# Fitting a nanobody to the strands of a fungal SSCRP protein

How does a binder cover exposed hydrophobic side chains while satisfying the polar groups around them? This site on an SSCRP protein from leotiomyceta poses that problem, mixing phenylalanine, valine and isoleucine with acidic residues on a surface made mostly of strands. All structures and binding outcomes here are computational estimates, and none has been measured.

Target sequence: MKTFTITTSLALLVATISAAPSSKRQFDVSVTFNGADGASYFQAFPADDSVQPITNPLSVSSISSPGGGFCSFFGADGSETVVIGDETSIVAPPQVQVSGSCQTE

Starting nanobody (VHH): QVQLVESGGGLVQAGGSLRLSCVVSGSIASSYIMGWYRQAPGKQRELVAAITSSGKAYYVDSVKGRFTISKDNAKKTVYLQMNSLKPEDTADYFCNLRQLLGDIIKVWGQGTQVTVSS

Backbone model:
């Protein structure tokens, strides 16, 4: 029986075990989409750079973030809006939003 | 197929300047966001600056007043002018293009190293 083969396999397993799991992104950015006359909605975006659809039909004139993230949003008429941190960015011209993504700042 | 190629990195003394370039090859839509990110050894990649297809620029606080993002549509190139460089700006700098309307495109370049010596 070849006992030294087990020792080689143990060394490789120790090397793979030392690869600790990476920390997970555990929060969503709760983004507020503001329209006319005080109309608004919010949508949570995971802070993992995943692309999320936006299906709310409200015409959006500004986008607010509570912070902790860097977010980008695309409108149906081609608007491109970036919100970094705890800020509000203008959507020009006002339009429906169709996709967005957030990542940690 | 869209590709991004960064250039302009190098070694520079603190207080110096560098200009990074990101050349886009392939077909892109009229609505996009391009950005520069950086990653220091052992750290997560972080945003530095972004520019929209309409030319609106955004910056993280740590680079405001020192870095300028710009683009040249005719050359399909995005630039990062980095002035008053500090040792903490040392990182690999990556160009990114995002197009999240219609067909989703997210593309990264291979990076260009910036080293700022004290």
């Amino acid at each position: 029986m070849k006992t030294f083969t087990i020792t080689t396999s143990l060394a490789l397993l120790v090397a793979t075990i030392s690869a600790a799991p990476s920390s997970k992104r555990q929060f969503d950015v709760s983004v507020t989409f503001n329209g006319a006359d005080g109309a608004s909605y919010f949508q949570a975006f995971p802070a993992d750079d995943s692309v999320q659809p936006i299906t709310n039909p409200l015409s959006v004139s500004s986008i607010s973030s509570p912070g902790g993230g860097f977010c980008s949003f695309f409108g149906a008429d081609g608007s491109e809006t970036v919100v970094i941190g705890d800020e509000t960015s203008i959507v020009a011209p006002p339009q429906v939003q169709v996709s967005g993504s957030c990542q940690t700042e | 197929q869209v590709q991004l190629v960064e250039s302009g990195g190098g070694l520079v003394q603190a207080g110096g300047s560098l200009r990074l370039s990101c050349v886009v090859s392939g077909s892109i839509a009229s609505s996009y966001i391009m950005g520069w990110y950086r990653q220091a050894p052992g750290k997560q990649r972080e945003l530095v600056a972004a520019i929209t297809s309409s030319g609106k620029a955004y910056y993280v606080d740590s680079v405001k007043g020192r870095f300028t993002i710009s683009k040249d549509n005719a050359k399909k190139t995005v630039y990062l002018q980095m002035n008053s460089l500090k040792p903490e700006d040392t990182a690999d700098y990556f160009c990114n293009l995002r197009q999240l309307l219609g067909d989703i495109i997210k593309v990264w370049g291979q990076g260009t190293q910036v080293t700022v010596s004290s």

Numbering is sequential along each chain, not by an antibody scheme. Initially, the binder's CDR1 and CDR2 loops meet target E80 and V82, its framework covers target F70, and CDR3 reaches target D49, V51, F74 and S99. Each candidate modifies the incumbent, the best design so far, and is compared with it.

## T to L at position 52

What does leucine do at this CDR2 position? Computed binding goes down sharply. Binder T52 rests against target E80, whereas the candidate cannot be placed reliably. A larger, nonpolar side chain may crowd the carboxylate. The starting design stays.

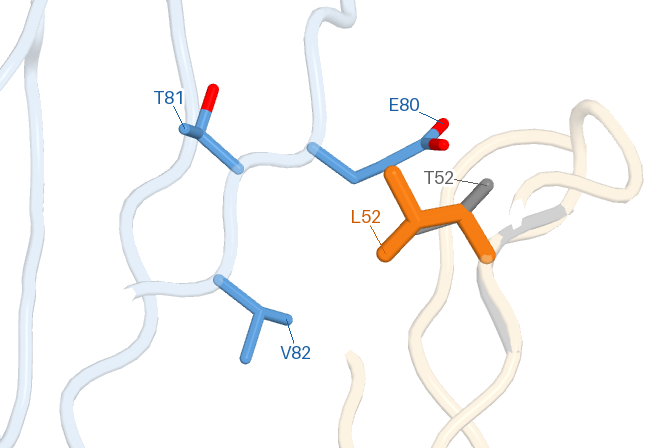
T to L at position 52, overlaid on the earlier pose, with the old side chain gray, the new one orange and target E80, T81 and V82 blue. Dashes in these pictures mark polar contacts in a single prediction; a bond that most other predictions lack is treated as absent in the text.

## S to T at position 53, R to F at 98, L to G at 100

How does one CDR2 replacement combine with two in CDR3? Predicted affinity is higher, and all three carry forward. Binder T53 preserves serine's hydrogen bonds to target E80. Where R98 only grazed the surface, F98 lies against target V51, S72, F74 and S101. Binder G100 gives up leucine's contact with target F74 but keeps the backbone hydrogen bond to S99. An aromatic ring plausibly suits this partly hydrophobic patch, though no replacement is isolated.

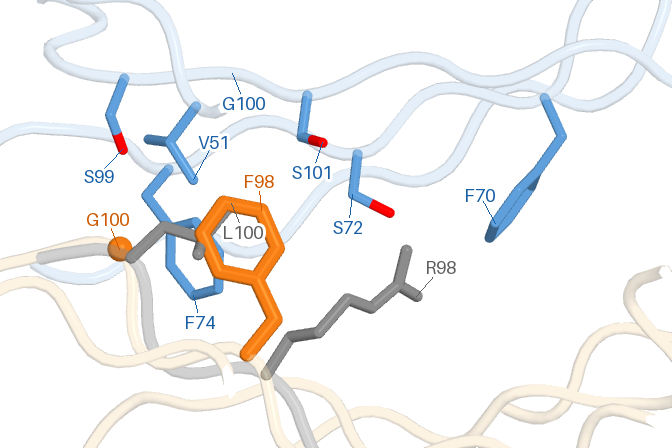
R to F at position 98 and L to G at 100, with target V51, S72, F74, S99 and S101.

## S to P at position 31, F to R at 98, G to R at 100

What follows from proline in CDR1 and two arginines in CDR3? Predicted affinity is far lower, so the incumbent stays. No dependable pose emerges. Proline cannot reproduce the hydrogen bonds from binder S31 to target G78 and E80, and the F98 ring is gone, but any of the three could be responsible.

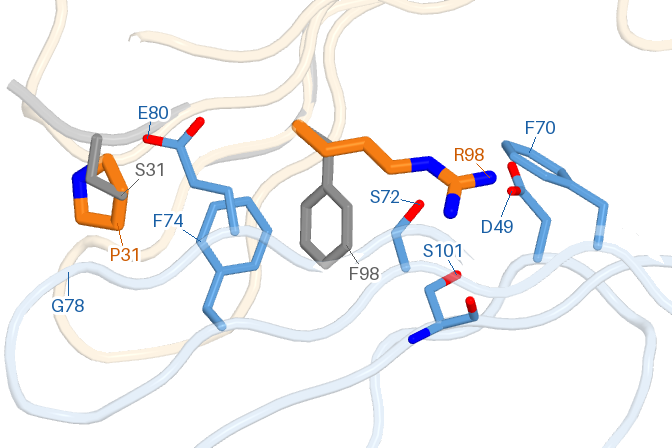
F to R at position 98 and S to P at 31, overlaid on the earlier pose near target F74, G78 and E80.

## Y to M at position 58, G to A at 100, L to F at 101

How do these nonpolar replacements in CDR2 and CDR3 fare? They are expected to reduce affinity greatly and are dropped. In the incumbent, Y58 touches target V82, G100 bonds to target S99, and L101 skims the surface. The candidate's placement is uncertain, so crowding in CDR3 is only a guess.

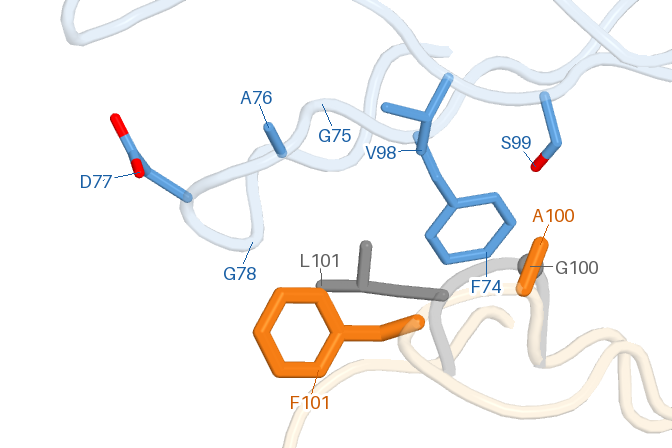
L to F at position 101 and G to A at 100, overlaid on the earlier pose near target F74, A76 and S99.

## Y to M at position 59, G to Y at 100

What if CDR2 loses a tyrosine and CDR3 gains one? Computed binding goes down steeply, and neither replacement is kept. Binder Y59 only brushed target I84, while G100 bonded to target S99. Neither new residue holds a stable contact, and the missing bond seems the likelier cost.

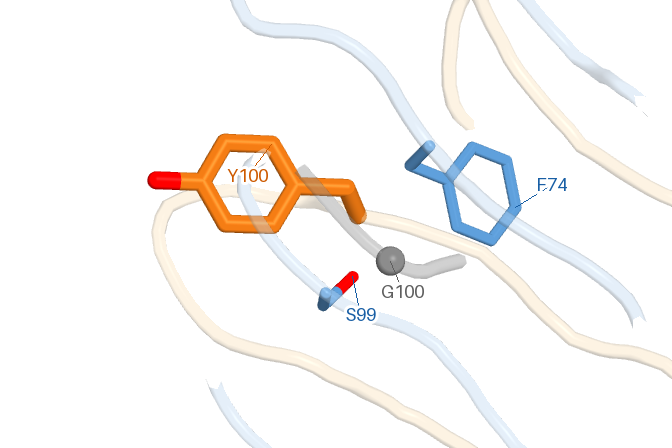
G to Y at position 100, with target F74 and S99.

## Y to V at position 58

Does a smaller side chain matter at this CDR2 position? It is expected to enhance affinity, and V58 joins the incumbent. Tyrosine contacted target V82, whereas valine meets both V82 and I84. Binder T52 also reaches target V82, although framework contacts with target F70 and I84 are lost. A compact, branched side chain appears to fit these aliphatic neighbours better.

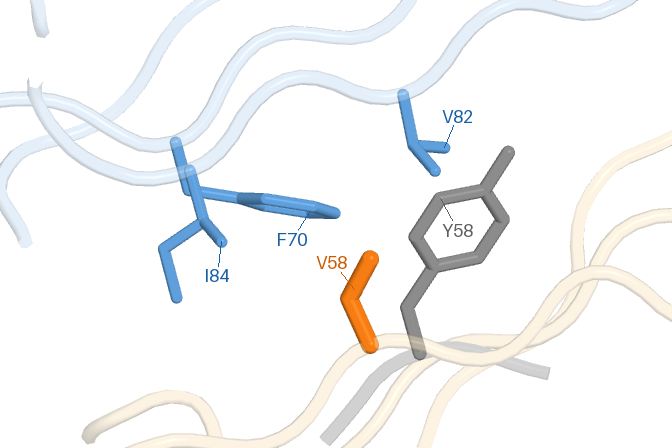
Y to V at position 58, with target F70, V82 and I84.

## K to S at position 56, Q to G at 99, L to G at 101

What comes of trimming three side chains across CDR2 and CDR3? Predicted affinity is much lower, and the incumbent stands. Binder position 56 loses target V82 and S89, position 101 loses target A76, and position 99 still only grazes target F74. The bond from binder G100 to target S99 also disappears, perhaps because three consecutive glycines loosen the loop.

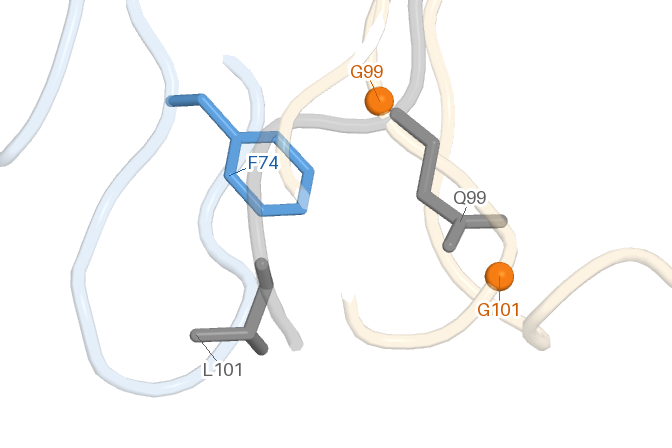
L to G at position 101 and Q to G at 99 near target F74, with the old binder overlaid on the new pose.

## S to H at position 31, Y to H at 59, K to G at 106

How does one replacement in each CDR play out? Computed binding goes down markedly, and none is kept. Binder S31 hydrogen-bonded to target G78 and E80, K106 formed a salt bridge with target D49, and Y59 hardly engaged. Disrupted polar pairing is a plausible cause, but there is no trustworthy pose to confirm it.

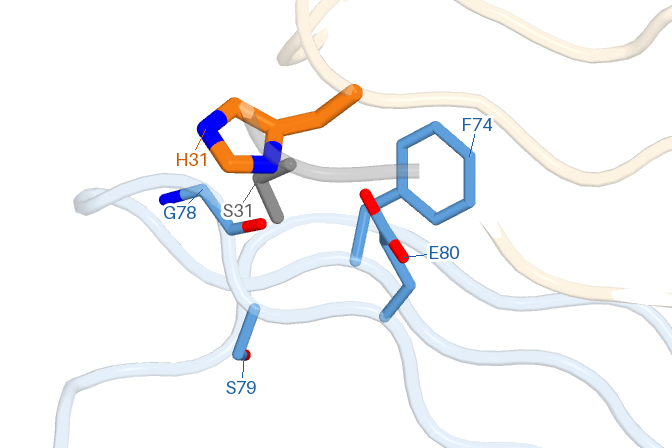
S to H at position 31, with target F74, G78 and E80.

## S to Y at position 30, K to Y at 56, V to I at 58

What does extra bulk in CDR1 and CDR2 do? It is expected to reduce affinity substantially, so the incumbent remains. Binder Y30, like serine, merely brushes target E80. Binder Y56 keeps target V82 but loses the hydrogen bond to S89, while I58 adds target F70 and T52 loses target V82. These modest changes do not explain so large a drop.

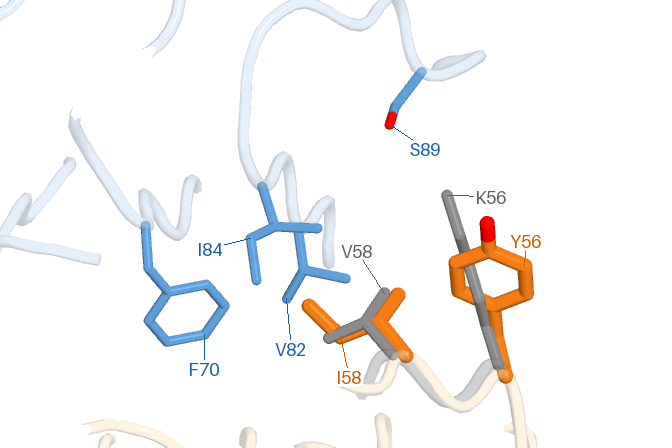
V to I at position 58 and K to Y at 56, with target F70, V82, I84 and S89.

## Y to N at position 32, K to Y at 56

And if the same CDR2 tyrosine comes with asparagine in CDR1? Computed binding goes up, and both carry forward. Binder N32, like Y32, only skims target F74 and E80. Binder Y56 rests on target V82 without lysine's bond to S89, and K106 loses its bond to target S101. The ring may cover valine better, but the contacts show no clear cause, and neither replacement earns sole credit.

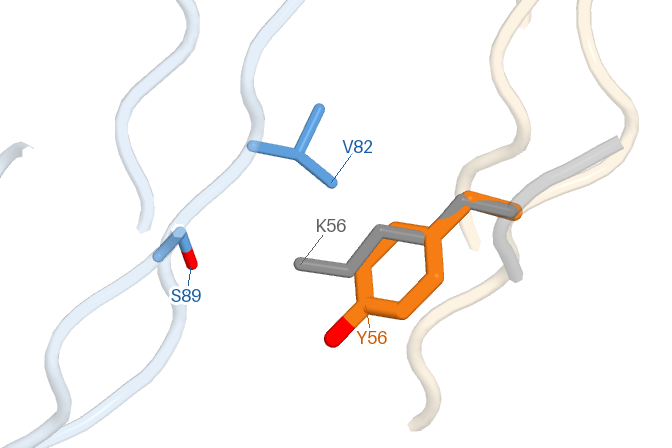
K to Y at position 56, with target V82 and S89.

## G to R at position 100

What does this CDR3 arginine do alone? Predicted affinity is far lower, so glycine stays. Binder R100 lies against target F74 and V98, but the backbone bond to target S99 vanishes, as does the bond from binder S31 to target E80. The added packing apparently cannot repay the disturbance.

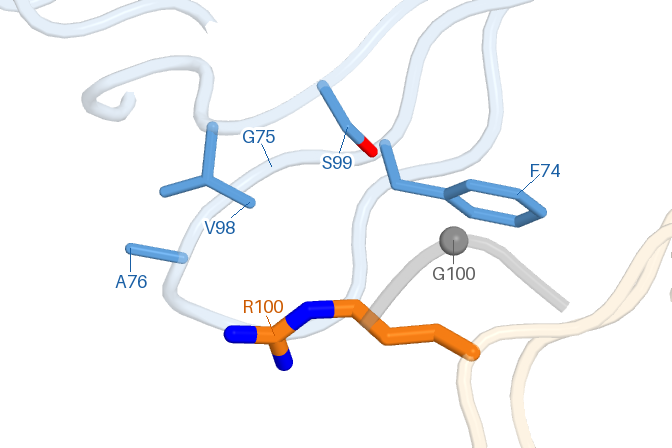
G to R at position 100, with target F74, V98 and S99.

## Y to H at position 56, I to G at 104

How do smaller residues in CDR2 and CDR3 compare? Computed binding goes down, and the incumbent is retained. Binder Y56 sat against target V82 and I104 against target V51, but their successors scarcely reach them. Less cover for these valines probably outweighs new contacts with target E80 and S72.

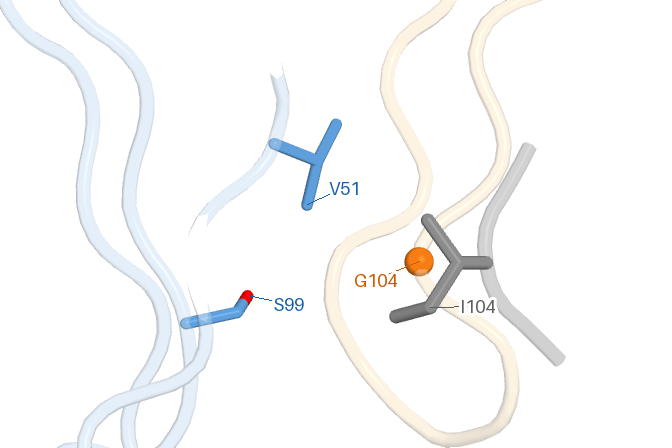
I to G at position 104, with target V51 and S99.

## Y to F at position 59, G to P at 100

What happens with one hydroxyl fewer in CDR2 and a proline in CDR3? The pair is expected to reduce affinity severely and is discarded. No reliable pose is found. Binder Y59 only grazed target I84, so suspicion falls on proline, which constrains the backbone and removes its NH where glycine bonded to target S99.

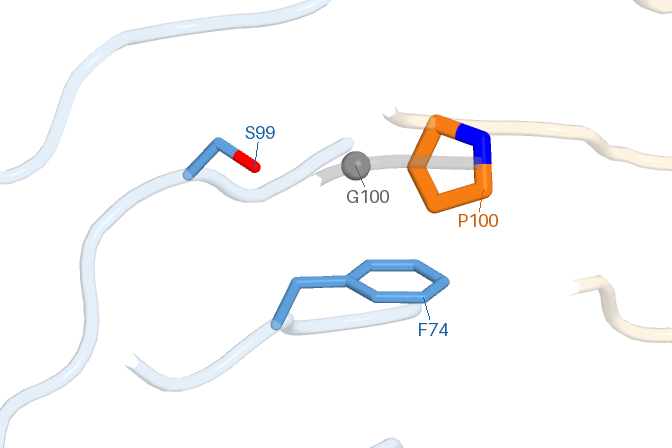
G to P at position 100, with target F74 and S99.

## N to V at position 32, T to R at 53, Y to F at 56

How does an arginine fare alongside two less polar residues in CDR1 and CDR2? Predicted affinity is lower, and the incumbent holds. Binder R53 trades threonine's side-chain hydrogen bond for a salt bridge with target E80 and also bonds to the G78 backbone. Binder V32 gains a backbone bond to target E80, and F56 keeps target V82. Although binder F98 loses target G100, the contacts leave this result largely unexplained.

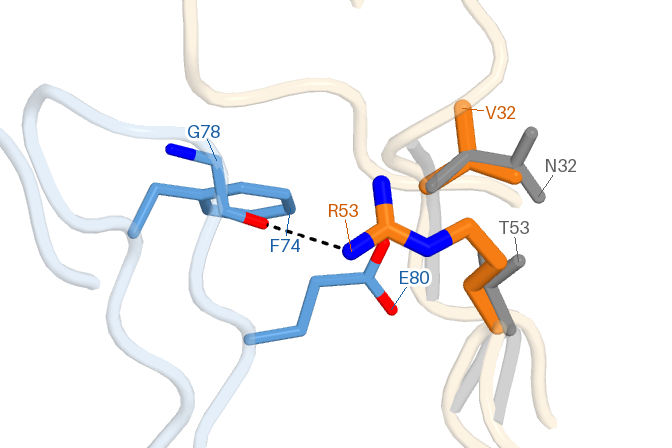
T to R at position 53 and N to V at 32 near target F74, G78 and E80, with the old binder overlaid on the new pose.

## L to G at position 101, K to Q at 106

What if CDR3 sheds a leucine and a charge? Computed binding goes down heavily, and both replacements are rejected. Binder G101 loses leucine's contact with target A76. Neutral Q106 hardly reaches target D49, giving up lysine's salt bridge and its packing against V51. The pose shifts and the bond to target S99 breaks, suggesting that one or both side chains steady the loop.

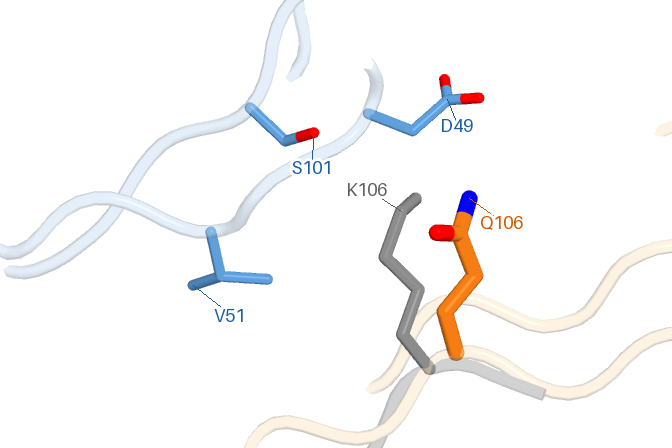
K to Q at position 106, with target D49, V51 and S101.

## Y to R at position 59

Does a charge at this CDR2 position make a difference? Predicted affinity is about the same, and tyrosine stays. Both side chains only brush target I84, so the charge probably has little to act on.

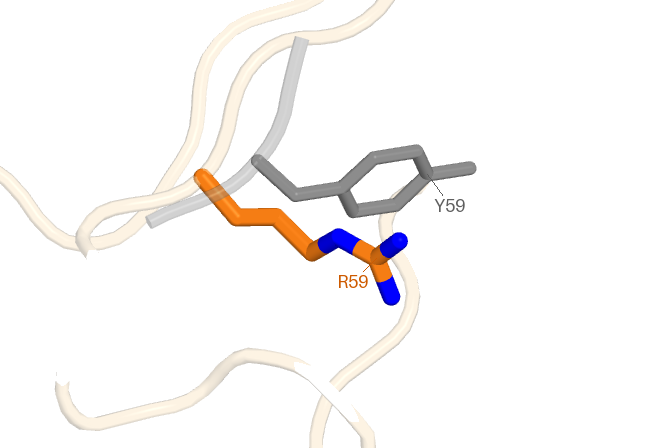
Y to R at position 59, with no target residue near enough to draw.

## Y to I at position 59

What about a branched hydrocarbon there? Computed binding is essentially unchanged, and the incumbent remains. Isoleucine loses tyrosine's faint contact with target I84. Elsewhere, new packing against target D49 and S101 may offset a lost hydrogen bond to G78.

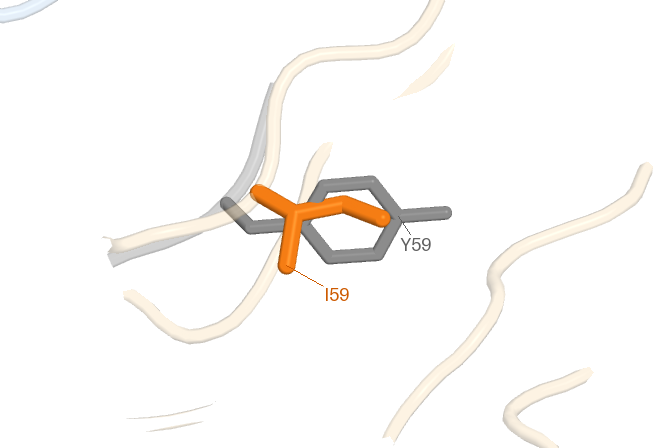
Y to I at position 59, with no target residue in drawing range.

## The resulting design

The best design overall combines Y to N at position 32, S to T at 53, K to Y at 56, Y to V at 58, R to F at 98 and L to G at 100. Its predicted affinity is far higher than the starting nanobody's, and its interface is modelled with confidence.

Final sequence: QVQLVESGGGLVQAGGSLRLSCVVSGSIASSNIMGWYRQAPGKQRELVAAITTSGYAVYVDSVKGRFTISKDNAKKTVYLQMNSLKPEDTADYFCNLFQGLGDIIKVWGQGTQVTVSS

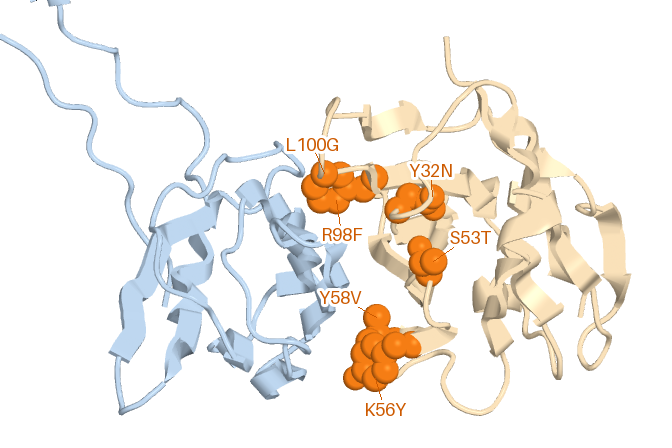
The final complex, with the target pale blue, the binder pale orange and side chains that differ from the start as orange spheres.

## What this target wants from a binder

The predictions favor fitted hydrophobic cover: an aromatic binder F98 over target V51 and F74, I33 across target F74 and V82, Y56 on target V82, and compact V58 against target V82 and I84. Binder L101 and I104 extend that cover, while framework L47 and Y37 meet target F70 and Q103, respectively.

They also favor small hydroxyl-bearing residues at binder positions 31, 52 and 53 around target E80, a positive K106 opposite target D49, and glycine at binder position 100, with its backbone bonded to target S99. Several of these preferences rest on combined replacements. Binder position 59 tolerates both arginine and isoleucine.

The models argue against leucine at binder position 52, replacing the glycine at 100, and stripping CDR3 of its contacting side chains. Extra contacts alone do not ensure higher predicted affinity.